Researcher: What surface does this binder cover?

Modeller: A mostly helical patch on a DUF937 domain-containing protein from Nonomuraea, where hydrophobic side chains lie among polar ones and adjoining loops. All structures and binding outcomes here are computed predictions, not laboratory measurements.

Researcher: The target sequence is: MPRSRPGNVSRDSDRGTVLTLNDELLTQLGDSGVDQIAGMLGTDPATARKVVEAVAGTVLGGMARNAEHPDGAEALRAALDVHVDTDPFNGDVASLTRDGHSILGHVLGGQGTERAAAGLSQLACVSPGTIMKLLPLIAPMVMSLLANRVTKAHMDASALAVHLRREHDALPGALGGLLDGLLGGIFGGAVPPQGGPYDPADRQPARGAPNHDW

The starting minibinder, 70 residues long, is: SKRRRMRRKLRRMRRLIEEIAKRNGKVSKRELRFALILFVIFFPDFEDDPEVKRFGRWLLSLIEEAERNA

Predicted structure:
């Protein structure tokens, strides 16, 4: 056998440089996906990339904060199993948006999505209504990418929590700091979500985002 | 107005898809599916607008063509 396959092994090997989830998301969207988003935003592709990074970073940051609590990490790790090998682009749009709103309800809480959109609107100079439309689009993509990573690396809930912290810390320093402020406002400065019965069955309904439908 | 901005975005999206087709000779199924997702997400309040309906039909016809793989 010759030296082997062209490059396949190097993709699976520990190379010392791992793409961030944000970079992988942008790669999955491709130039065409970024161009289409830029068109909807009324802006250029470079700005659209930054908006996607900020939106995805908010979702990842919310996941990281939930995972700081062991019950939150376990719930998220379990929810990722449903997203392994999914392609958000290949299902019907109604299913995608329902999944996106469900993810956002678990990650940011009942009113957290609206608060996130307001803060991201300020960061990105894009209307809050536009951000409200991007969040349920980006969230399932982040879940799918994360699900594939945790499966490939055999991460349990504890390892997932560490991984999410690293992804947040890998954000560019200015963006990371702004998102920390935004997420602090969303979670009200409270350190964890409630730890016990985490399910929102006992809370105000966030219509279309029940915990059982992760 | 909201309707004028919506129609402007819709026309911009159509032109972008047409430009991709010219540049690449075709638009991939994945690119068309993403356009459909954006269309549904960004234009739900205008379902009865004639331009929105025409765009939707046009986009679906492109997707059907891409799926036939002819």

The first round is F42A, in binder helix 2, where Phe42 touches target Met40, Thr130, Lys133 and Leu134. What happens to binding?

Modeller: It likely goes down, so Phe42 stays. The variant cannot be placed reliably on the target. Presumably alanine leaves empty the space the ring fills.

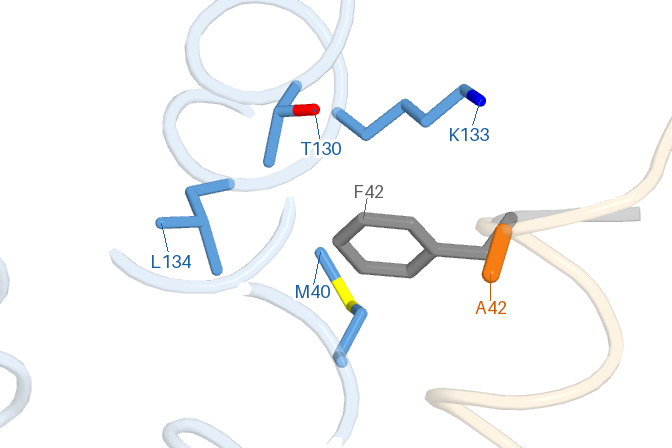
F42A beside target Met40, Thr130, Lys133 and Leu134, with the old side chain gray, the new one orange and target residues blue. Each close-up shows one of several predicted models, with close polar atoms joined by dashes; the text counts only contacts that most of the models share.

Researcher: What's the binding verdict on F42Y, which adds a hydroxyl to that ring?

Modeller: Indifferent: no real change is predicted, and Phe42 stays. Tyrosine keeps contact with target Met40, Thr130 and Lys133, loses Leu134, and hydrogen-bonds to the Thr130 backbone. Either aromatic ring seems to serve.

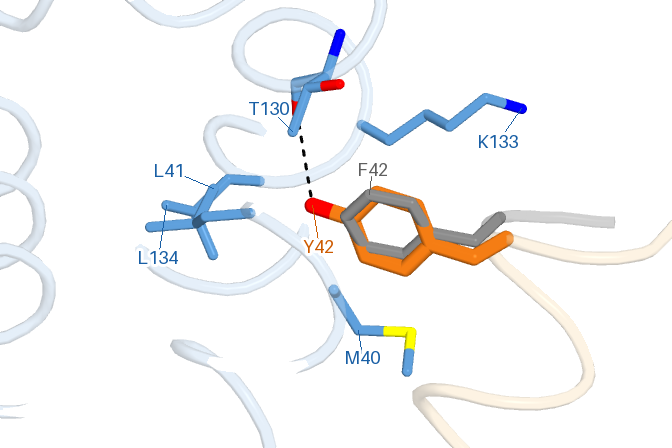
F42Y with target Met40, Leu41, Thr130, Lys133 and Leu134.

Researcher: Can you tell me whether F42I, at the same site, improves or worsens binding?

Modeller: It is predicted to worsen it greatly, and no dependable bound arrangement emerges. Hydrophobicity alone appears insufficient: a flat ring probably fits where a short or branched side chain does not.

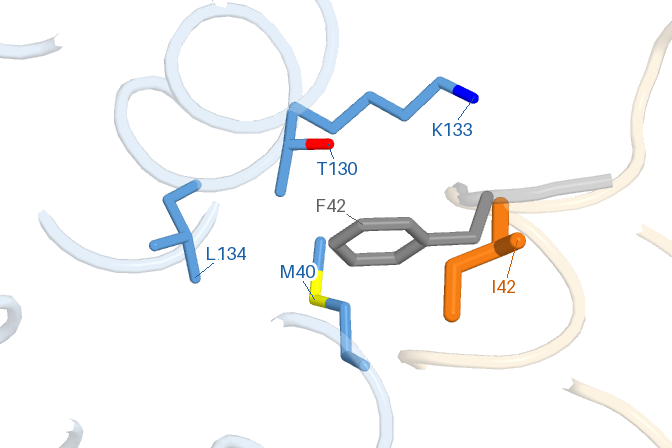
F42I with target Met40, Thr130, Lys133 and Leu134.

Researcher: Binder Leu38, in helix 2, rests against target Gln36, Ile37 and Met40. What happens to binding with L38F?

Modeller: It likely falls sharply, so leucine remains. The binder's placement becomes too uncertain to read contacts from, but the ring may be too bulky for this spot.

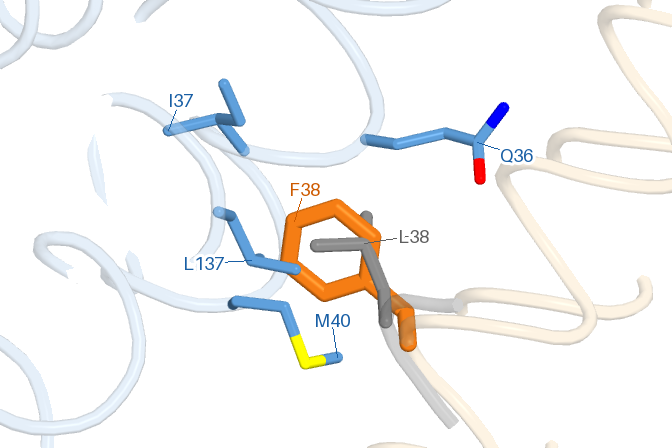
L38F with target Gln36, Ile37, Met40 and Leu137.

Researcher: In binder helix 1, Met13 touches target Met40. What's the verdict on M13Y?

Modeller: Predicted binding is about the same, so it is not adopted. Tyrosine keeps that contact and hydrogen-bonds to target Gln36. Losses elsewhere may offset this: binder Arg33 gives up its hydrogen bond to target Gly91, and binder Ile41 leaves target Thr97.

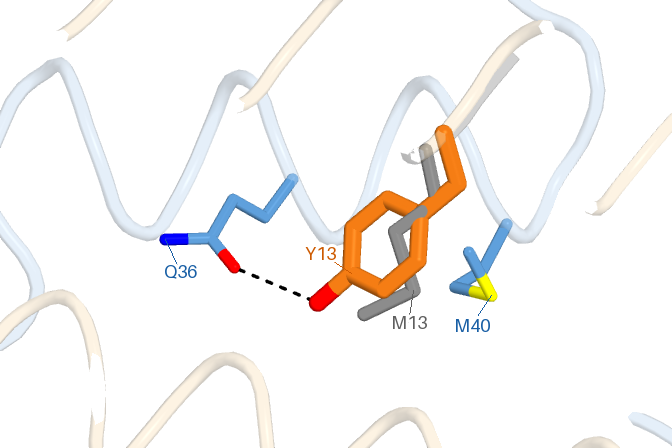
M13Y with target Gln36 and Met40.

Researcher: Binder Leu36, in helix 2, lies against target Val93. Does L36Y improve or worsen binding?

Modeller: It improves predicted binding, and this variant becomes the working design. Tyrosine still meets Val93, while binder Ile37 gains target Phe89 and binder Arg33 loses its bond to target Gly91. The broader ring may settle the helix better against this region.

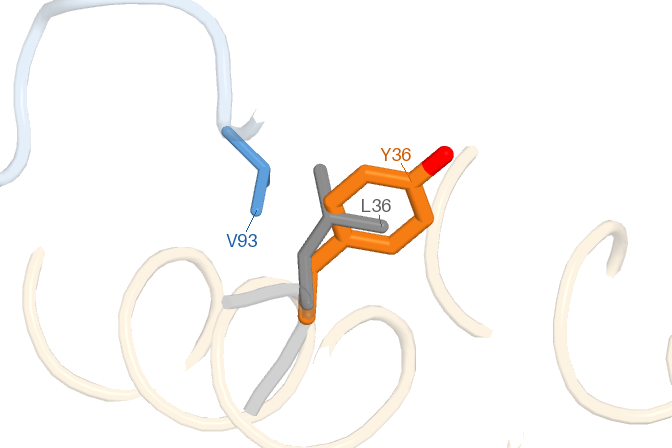
L36Y with target Val93.

Researcher: Binder Leu16, in helix 1, contacts target Asp35 and Gln36. What happens when L16T is added?

Modeller: Binding likely goes up a great deal, and L16T joins the working design. Threonine keeps both neighbours. Binder Arg23 gains a salt bridge to target Asp35, and binder Arg12 and Ile20 reach target Gly42 and Ser32 respectively. Target Met40 loses its hydrogen bond from binder Lys9 and its contact with binder Leu38. A smaller, polar residue probably suits these polar neighbours and lets helix 1 sit closer.

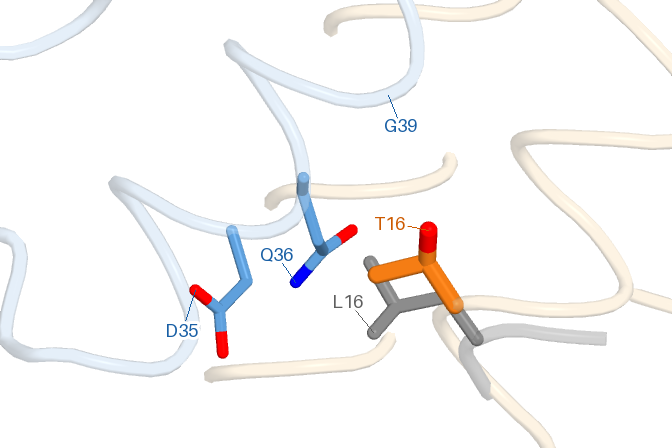
L16T with target Asp35, Gln36 and Gly39.

Researcher: Binder Phe34, in helix 2, nestles among target Leu29, Gly33, Gln36, Ile37, Phe89 and Leu137. What's the verdict on F34M?

Modeller: Unfavorable: weaker predicted binding, so Phe34 stays. Methionine misses target Gly33 and Leu137, and binder Ile41 also loses Leu137. Binder Arg12 and Arg33 find new backbone hydrogen bonds, but these apparently cannot make up for a less well filled pocket.

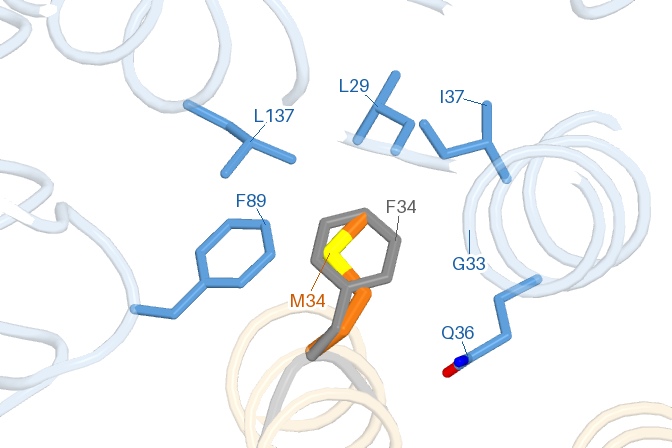
F34M with target Leu29, Gly33, Gln36, Ile37, Phe89 and Leu137.

Researcher: Binder Val40, in helix 2, touches target Val93. Does V40T improve or worsen binding?

Modeller: Neither; the prediction looks neutral, and valine is retained. Threonine makes the same contact, probably because its shape is so similar.

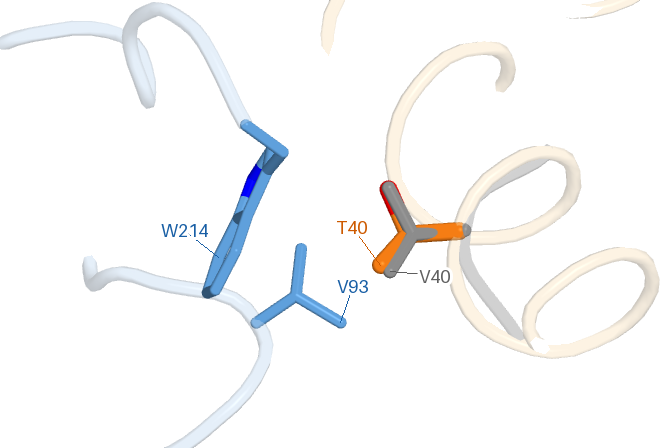
V40T with target Val93 and Trp214.

Researcher: Binder Arg30, in helix 2, forms a salt bridge with target Asp87 and leans on target Phe89. What happens with R30I?

Modeller: Binding likely drops steeply, so arginine stays. Isoleucine keeps the Phe89 contact but cannot pair with Asp87, and helix 1 contacts also shift. The lost charge pair is the likeliest cause.

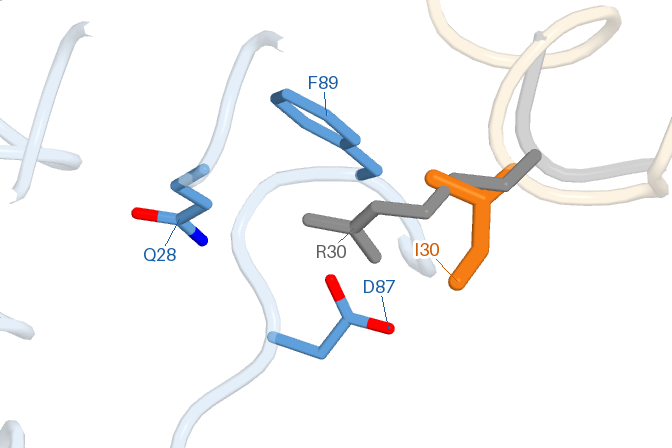
R30I with target Gln28, Asp87 and Phe89.

Researcher: The backbone of binder Ala35, in helix 2, hydrogen-bonds to target Gln36. What's the verdict on A35Y?

Modeller: Unfavorable: much weaker predicted binding, and it is dropped. Tyrosine touches target Ser32 and Gln36 and hydrogen-bonds to Ser32, but the backbone bond disappears, as does binder Arg23's salt bridge to target Asp35. Its bulk may wedge apart closely fitted helices.

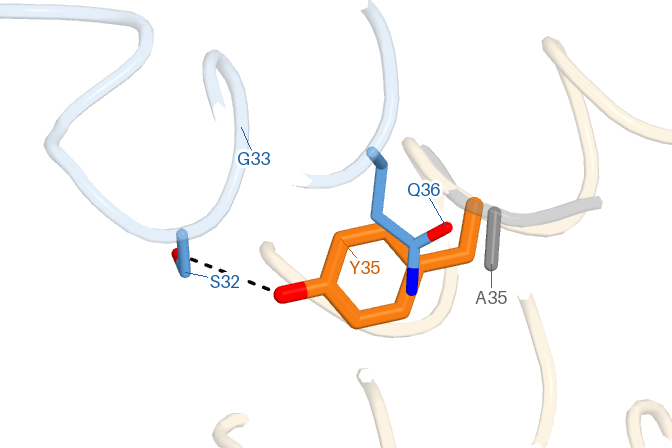
A35Y with target Ser32, Gly33 and Gln36.

Researcher: In the working design's helix 2, Arg33 only grazes target Phe89 and Asn90, and binder Leu38 contacts target Gln36. Does R33F+L38M improve or worsen binding?

Modeller: It is predicted to worsen it greatly, so neither is kept. Binder Phe33 lies against target Phe89, Asn90 and Gly91, binder Met38 moves to target Ile37 and Met40, and binder Ile37 loses target Phe89. These contacts don't explain so large a drop, and neither substitution can be blamed separately.

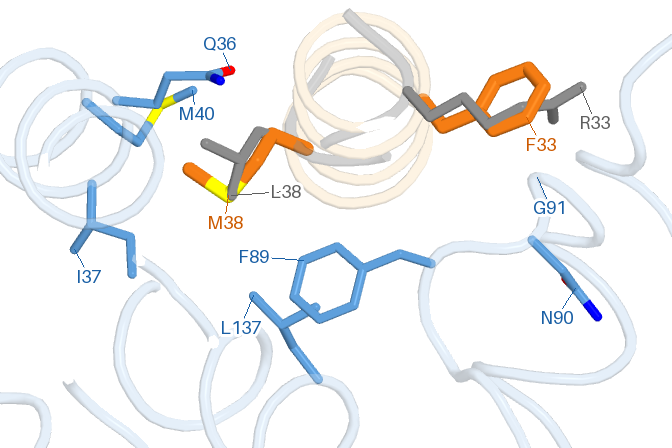
R33F+L38M with target Gln36, Ile37, Met40, Phe89, Asn90 and Gly91.

Researcher: Binder Lys9, in helix 1, now just brushes target Met40. What happens with K9R?

Modeller: Binding likely stays put, and lysine remains. Arginine hydrogen-bonds to the backbone of target Met40 and Leu41 and touches Gly42. Meanwhile binder Arg12 loses Gly42 and trades its bond to target Gly39 for one to Thr43, so the arginines may be competing for one stretch of backbone.

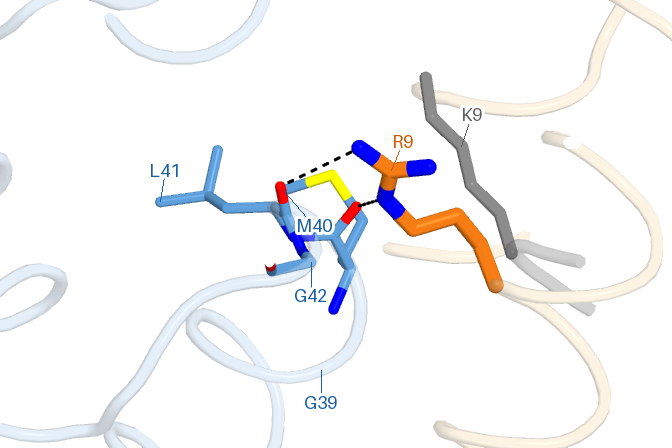
K9R with target Gly39, Met40, Leu41 and Gly42.

Researcher: Binder Val27, in a loop, has no steady target contact, while binder Ala35 has its backbone bond to target Gln36. What's the verdict on V27M+A35G?

Modeller: Favorable: stronger predicted binding, and both enter the working design. Met27 skims target Ser32 and Gln36, and Gly35 preserves the backbone bond, though binder Glu31 loses its hydrogen bond to Ser32. Glycine may ease a close approach that tyrosine obstructs, but the credit belongs to the pair.

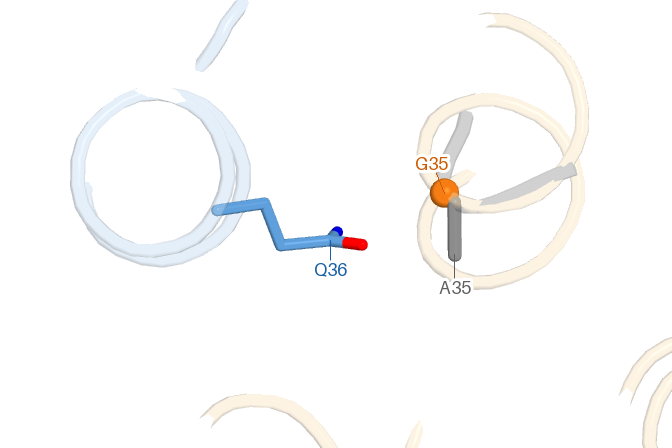
A35G with target Gln36.

Researcher: Binder Arg33 now lightly contacts target Phe89, Asn90 and Gly91. Does R33E improve or worsen binding?

Modeller: It worsens predicted binding severely, so arginine stays. Glutamate grazes Phe89 and Asn90, and binder Tyr36 loses target Val93. A negative charge may be unwelcome near the loop carrying target Asp87. Both variants lacking Arg33 fare badly, hinting that its positive charge matters, although the earlier one also changes position 38.

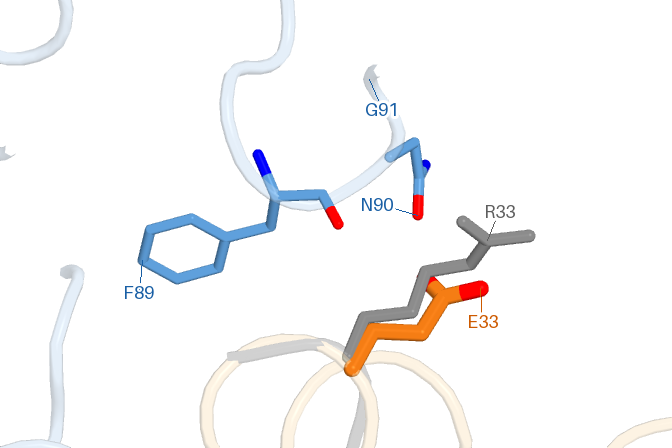
R33E with target Phe89, Asn90 and Gly91.

Researcher: Binder Met13 still rests on target Met40. What happens with M13L?

Modeller: Binding likely holds level, and methionine stays. Leucine touches target Gln36 and Met40, which also gain contacts from binder Ile17 and Leu38 respectively. As with tyrosine, covering Met40 seems to be enough.

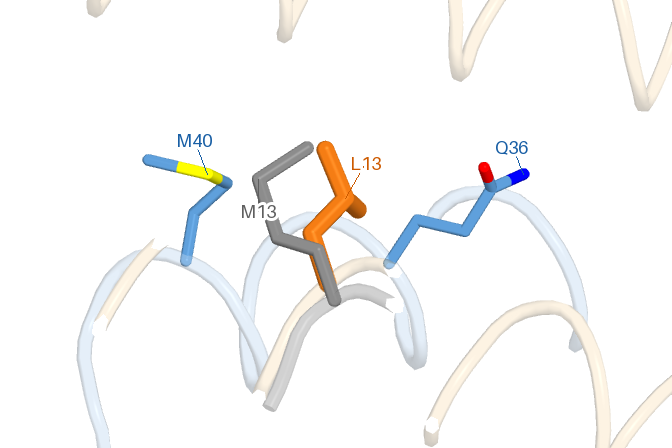
M13L with target Gln36 and Met40.

Researcher: Binder Ile37, in helix 2, meets target Phe89, Val93 and Leu96. What's the verdict on I37V?

Modeller: Indifferent: no real change is expected, so isoleucine remains. Valine reaches only Leu96, suggesting that the other contacts add little from this position.

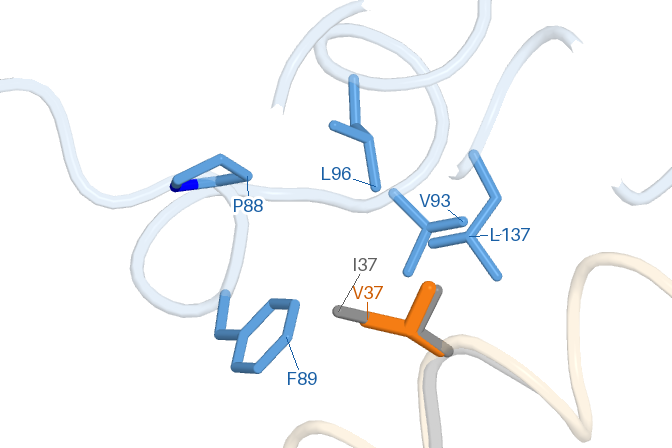
I37V with target Pro88, Phe89, Val93, Leu96 and Leu137.

Researcher: Binder Ile41, in helix 2, touches target Thr97, Lys133 and Leu137. Does I41V improve or worsen binding?

Modeller: Neither; it looks neutral in the prediction and is not adopted. Valine retains Lys133 and Leu137, so the lost Thr97 contact appears dispensable.

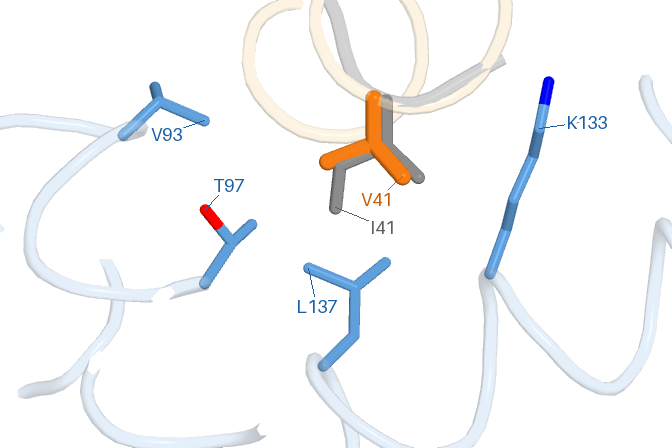
I41V with target Val93, Thr97, Lys133 and Leu137.

Researcher: Which design is best overall?

Modeller: The one carrying L16T+V27M+A35G+L36Y. It is predicted to bind far better than the start, with a confidently modelled interface. Its sequence is: SKRRRMRRKLRRMRRTIEEIAKRNGKMSKRELRFGYILFVIFFPDFEDDPEVKRFGRWLLSLIEEAERNA

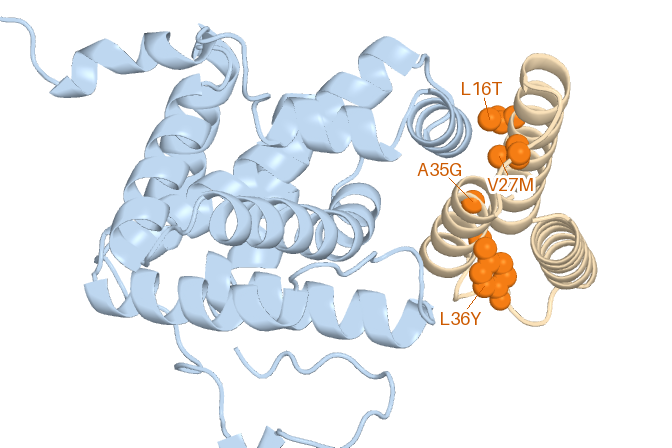
The final complex, with the target pale blue, the binder pale orange and side chains that differ from the start as orange spheres.

Researcher: What does this target want from a binder?

Modeller: The predictions favor a closely fitted hydrophobic face on helix 2. Binder Phe34 fills the pocket between target Leu29, Phe89 and Leu137, and position 42 needs an aromatic ring, phenylalanine or tyrosine, against target Met40, Thr130 and Lys133. Leucine suits binder position 38, and tyrosine at 36 does better than leucine over target Val93. Binder position 35 is best kept small, with glycine favored in combination with Met27.

Around that core, they favor binder Arg30 paired with target Asp87, and binder Arg33 near the same loop. On helix 1, they favor small, polar Thr16 facing target Asp35 and Gln36. Binder positions 9, 13, 37, 40 and 41 tolerate the substitutions tried without clear gain.

The changes to avoid are losing the ring at binder position 34 or 42, adding one at 35 or 38, removing the salt bridge at 30, and placing a negative charge at 33. Extra contacts alone do not reliably strengthen predicted binding.